A phenylalanine on a strand of the target, an ABC transporter from Alphaproteobacteria (possibly just one domain of it), is where all the CDRs of this nanobody meet. Every structure and binding outcome here is computed, not measured.

Target sequence: MINSDIELIGLSKNYGANKIVRDIDLDIPQGEFVSILGPSGCGKTTTLNMIAGFTAPTSGQIRVRGHDQAGVPPERRKIGLVFQNYALFPHMTVGENVAFGLKMQRKGRAEIDNQVEKSLRSVHLDHLKDRYPKELSGGQQQRTALARAIAPKPSLLLLDEPLSNLDLKLREAMRIELKEVQQELGITFVYVTHDQEEAMAMSDRVVVMHEGIIAQVGSPRAESYQSASYPAAAK

Starting nanobody: EVQLVESGGGLVQTGGSLRLSCTASGSLANFLVMGWYRQVPGTQYELVAGIDIQRITGYEDSVKGRFTISRDNAKNTLYLQMNSLKPEDTGMYYCAGLAWGAKEYSWGQGTQVTVSS

The two are predicted to dock like this:
Amino acid sequence: MINSDIELIGLSKNYGANKIVRDIDLDIPQGEFVSILGPSGCGKTTTLNMIAGFTAPTSGQIRVRGHDQAGVPPERRKIGLVFQNYALFPHMTVGENVAFGLKMQRKGRAEIDNQVEKSLRSVHLDHLKDRYPKELSGGQQQRTALARAIAPKPSLLLLDEPLSNLDLKLREAMRIELKEVQQELGITFVYVTHDQEEAMAMSDRVVVMHEGIIAQVGSPRAESYQSASYPAAAK
Amino acid sequence: EVQLVESGGGLVQTGGSLRLSCTASGSLANFLVMGWYRQVPGTQYELVAGIDIQRITGYEDSVKGRFTISRDNAKNTLYLQMNSLKPEDTGMYYCAGLAWGAKEYSWGQGTQVTVSS
Repeated sequence: MINSDIELIGLSKNYGANKIVRDIDLDIPQGEFVSILGPSGCGKTTTLNMIAGFTAPTSGQIRVRGHDQAGVPPERRKIGLVFQNYALFPHMTVGENVAFGLKMQRKGRAEIDNQVEKSLRSVHLDHLKDRYPKELSGGQQQRTALARAIAPKPSLLLLDEPLSNLDLKLREAMRIELKEVQQELGITFVYVTHDQEEAMAMSDRVVVMHEGIIAQVGSPRAESYQSASYPAAAK
Repeated sequence: EVQLVESGGGLVQTGGSLRLSCTASGSLANFLVMGWYRQVPGTQYELVAGIDIQRITGYEDSVKGRFTISRDNAKNTLYLQMNSLKPEDTGMYYCAGLAWGAKEYSWGQGTQVTVSS
């Protein structure tokens, strides 16, 4: 029996009359790399925002490791976030960006430095600790954002189209690196994307969303020869 | 394009307090990271206090314990509460942030803080 990390139970989100997420159910086991795949407007980013606590569900429930998230503010959900534009502080070094969230914790300087170093080694960026974001490639900026997200030791990681700003060759390289990091860390990744190739290449399971519903859930590895069940997500 | 407008600067005596405000033309809740930056005459810009979309905050060592960054999404406003002000806190204070989907940071025009002895 697999322990669930994230449970979505009858989850809905409306903006006035507009039903963006429509009564979805999903159970994500601990330690999985799960992609939520769909076109713009399908509800994938709204679903991610509800899990992170940025917007409240209209109805339904979100549980993380069995704990209902209703009323839990974003800062207390212990979720790491990686965004399309990386959201780095430009006047802070790589090391300072990674340390950002740790400075709220009651930790001494030596302990913070040690955690920063460990997190940067996990993404193979420890040699660039003193560089500023403008001095980095897009892939290095993404690895900085990933290190920042994992440094506080979150329960899970939410990634919102993190490769979309990268050119094709760099995207291919970064897919491999993201998968390797997830496997090494062993925590759950929820990866929101519109790119079917990314979802198929990296994920243990793919959740296909269409017009606010979950249309299909499947494993790309088990279904690679029978992948007709995954619609082109396109755009 | 999101616009940021600072207010609340002024002249204050050493040991005094000020509260800076920064209002956004769009939703403040959509900013992935925001911060208060200052430029003390003759120095580079420095991040004084930062806050991310999860409301995790960070502070420069020289202001830790004296300054508090906070956000009020209902008023669409970011705040910097500055207590126990010192002459070395004098400078131009800027609100800046990166909104969801934006390629570049948005910066305010700045508000002057002057701390007299």

Numbering runs sequentially along each chain, not by an antibody scheme. Each variant is made from, and compared with, the best design so far, which I call the parent sequence.

Take L32V in CDR1, where the leucine rests against target F83 and A87. Swapping it in is predicted to leave the nanobody a weaker binder. Valine keeps F83 but loses A87, so it is probably too short to span both.

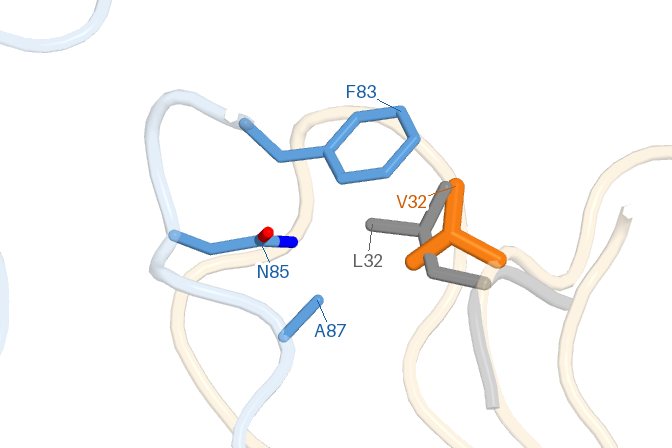
L32V beside target F83, N85 and A87, with the old side chain gray, the new one orange and target residues blue. Only one of the repeated predictions is pictured each time, with dashes for its possible hydrogen bonds; only those that persist from model to model count as bonds in the text.

W100L replaces a CDR3 tryptophan that lies against target T45, N49, F54, F83 and D160. The mutation appears detrimental to predicted binding. Leucine touches only F83, and a new salt bridge from binder R55 to target E75 apparently cannot make up for the lost reach.

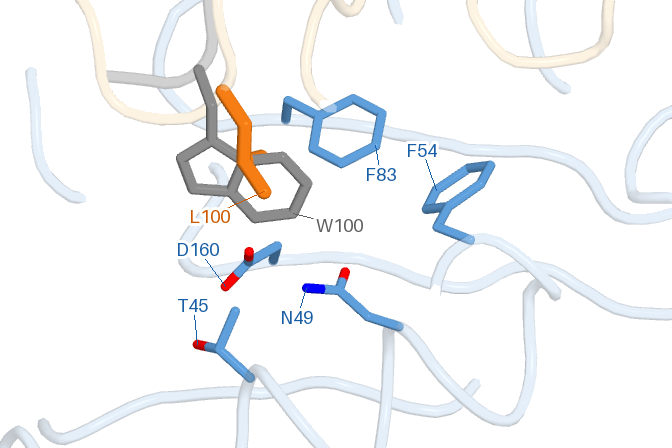
W100L with target T45, N49, F54, F83 and D160.

Consider V33K, at a CDR1 valine that sits on target A87 and F89. Relative to the parent sequence, modelled affinity is sharply lowered. The variant cannot be placed reliably on the target, so there are no contacts to interpret. A long, charged side chain plausibly fits badly on this nonpolar patch.

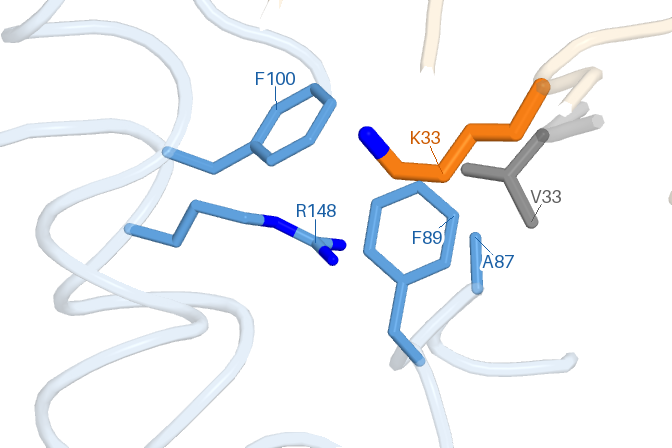
V33K with target A87, F89, F100 and R148.

R55K changes a CDR2 arginine that leans on target E75. The predicted outcome is no real change in affinity, and the parent sequence stays. Lysine makes the same contact, suggesting that either long, positive side chain serves beside this glutamate.

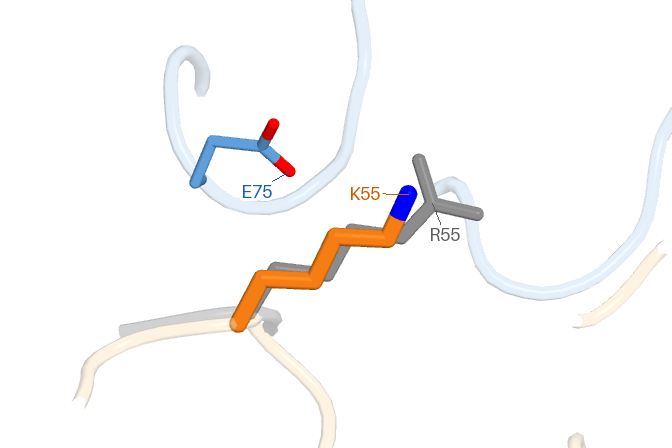
R55K next to target E75.

Y105V replaces a CDR3 tyrosine that hydrogen-bonds to the backbone of target L88 and lies against P90. This mutation is expected to lower affinity greatly. No dependable bound structure emerges, but valine is presumably too small to reach that target loop.

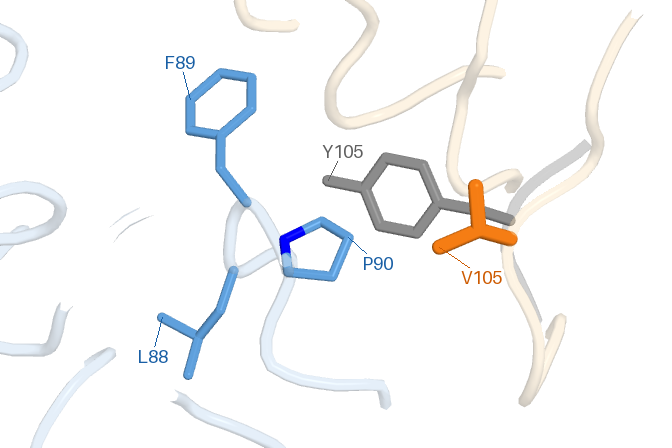
Y105V with target L88, F89 and P90.

D52T alters a CDR2 aspartate that rests on target F100. With this mutation, the parent sequence is predicted to be outperformed. Threonine keeps the contact, while binder I56 loses target G101 and binder W100 loses target N49. The likely benefit is removing a charge from a hydrophobic surface, where a carboxylate gives up water for little return. D52T is carried forward.

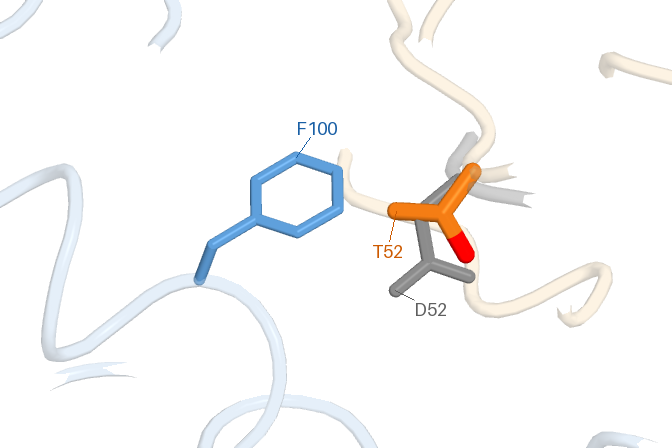
D52T against target F100.

V33P returns to the CDR1 valine on target A87 and F89. Swapping in proline gives a weaker predicted binder. Both contacts survive, so they don't explain the result. Proline lacks a backbone NH and restricts backbone angles, which may strain this part of the nanobody.

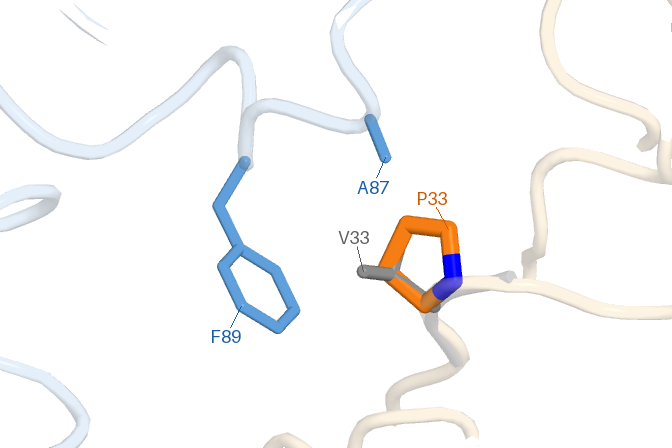
V33P with target A87 and F89.

Y105W revisits the tyrosine that meets target P90 and the L88 backbone. It appears inconsequential for computed binding and is not kept. Tryptophan gives up the hydrogen bond but covers target F89 and P90, and a salt bridge between binder D61 and target R109 disappears. Taken with Y105V, this suggests that a large aromatic surface matters more here than the hydroxyl.

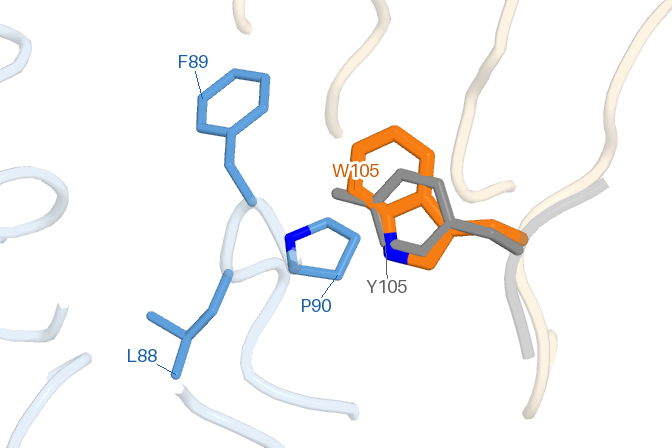
Y105W with target L88, F89 and P90.

Q54F mutates a CDR2 glutamine nestled among target F54, P74 and L81. It hydrogen-bonds to the backbone of target I79, and its own backbone bonds to that of target E75. Against the parent sequence, predicted affinity is much lower. The model finds no trustworthy binding arrangement. My inference is that the spot needs a slim side chain with a polar tip, and a phenyl ring offers neither feature.

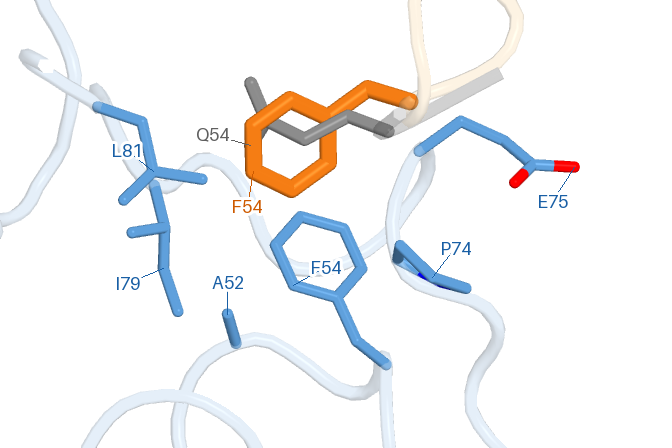
Binder Q54F among target F54, P74, E75, I79 and L81.

L32W changes the CDR1 leucine spanning target F83 and A87. The predicted outcome is a large loss of affinity. The bound geometry is too uncertain to read, though crowding by the indole is a reasonable guess. Since valine also falls short, the position seems to prefer something leucine-sized.

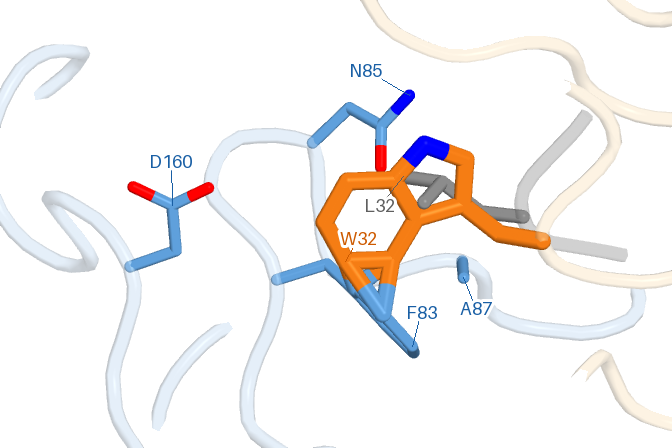
L32W with target F83, N85, A87 and D160.

G58P replaces a CDR2 glycine that only grazes target F100. It is expected to lower affinity severely. Yet proline touches target F89, M92 and F100, and binder T52 gains target F89, although binder D61 loses its salt bridge to target R109. The contacts hardly account for so large a drop. Proline may distort the backbone here, a cost that extra packing need not repay.

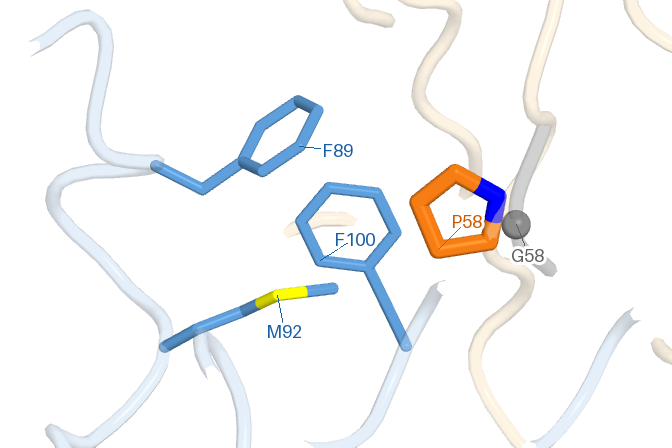
G58P with target F89, M92 and F100.

G101R mutates a CDR3 glycine that just brushes target N85. If it goes in, the model has the variant outperforming the parent sequence. Arginine lies along target Q84, hydrogen-bonds to it, and forms salt bridges with target D160 and E161. Reaching this acidic pair probably outweighs losing the bridge from binder D61 to target R109. G101R joins D52T in the parent sequence.

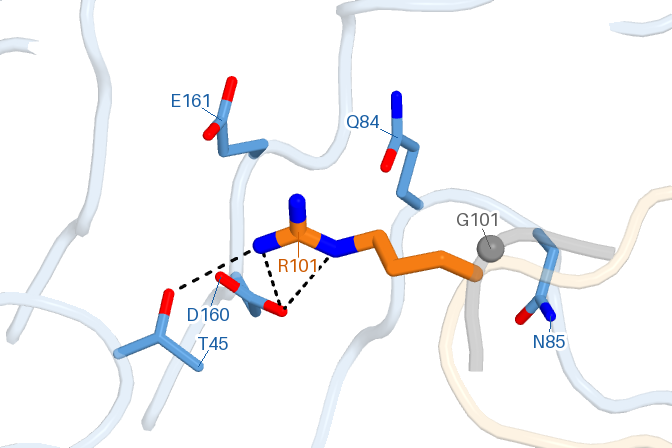
Binder G101R with target T45, Q84, N85, D160 and E161.

W100R changes the neighboring tryptophan, which now touches target T45, F83 and D160. Swapping in arginine is predicted to make the nanobody a stronger binder. It keeps T45, hydrogen-bonds to target N49 and forms a salt bridge with D160. Binder I53 picks up target F83, while binder R101 loses its packing against target Q84. Unlike leucine, arginine can reach the polar residues here, and it probably complements them better than tryptophan does. W100R is kept.

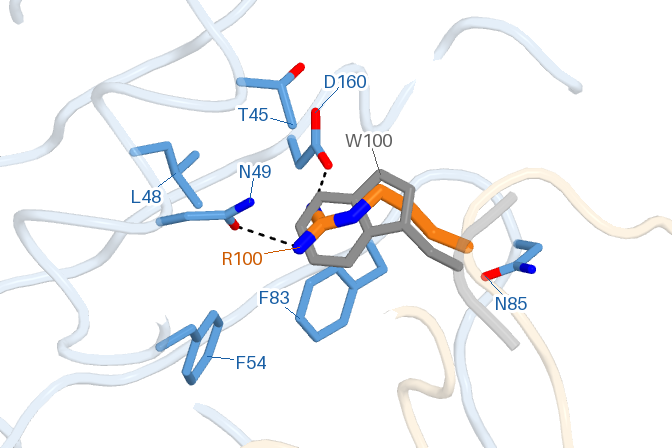
W100R with target T45, N49, F54, F83 and D160.

I51L alters a CDR2 isoleucine at the fringe of target F89 and F100. It appears neutral for predicted binding and is not adopted. Leucine stays just as peripheral, which may be why little changes. Elsewhere, binder R55 gains contact with target E75 and binder Q54 loses target P74.

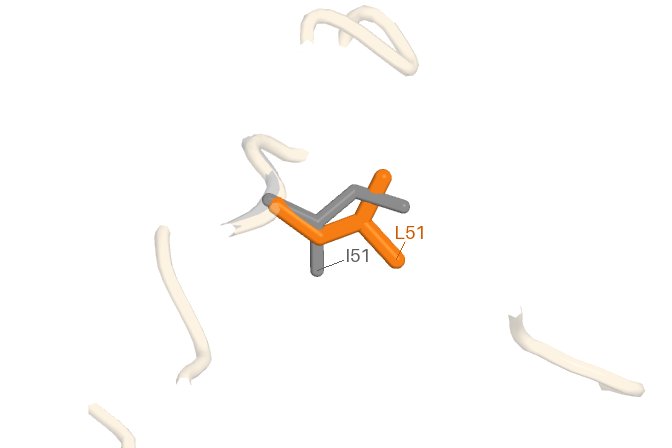
I51L, with no target residue near enough to be drawn.

The best design overall carries D52T, W100R and G101R. It is predicted to bind far better than the starting nanobody, and its interface is modelled with confidence.

Final sequence: EVQLVESGGGLVQTGGSLRLSCTASGSLANFLVMGWYRQVPGTQYELVAGITIQRITGYEDSVKGRFTISRDNAKNTLYLQMNSLKPEDTGMYYCAGLARRAKEYSWGQGTQVTVSS

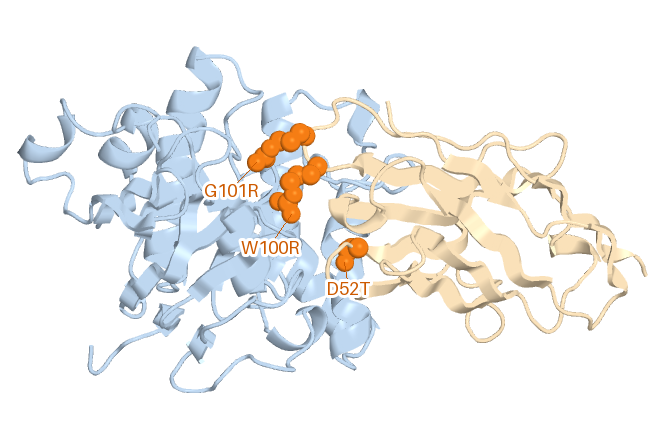
The final complex, with the target pale blue, the binder pale orange, and the D52T, W100R and G101R side chains as orange spheres.

So what does this target want? The predictions favor positive charge aimed at its acidic residues, with arginines at binder positions 100 and 101 engaging target D160 and, from 101, E161. On the hydrophobic surface around target F89 and F100 they favor uncharged side chains, namely threonine at binder 52 and valine at 33.

They also favor keeping a medium-sized leucine at binder 32, glutamine at 54 where it can bond to the target backbone, and a large aromatic at 105. Binder positions 51 and 55 tolerate the conservative mutations tried. Untested support comes from the backbones of binder A99 and A102, which bond to target N85, and from framework residues against target F89, H91 and M92. The predictions argue against proline at binder 33 or 58, lysine at 33, bulky rings at 32 or 54, and shorter aliphatic side chains at 32, 100 or 105.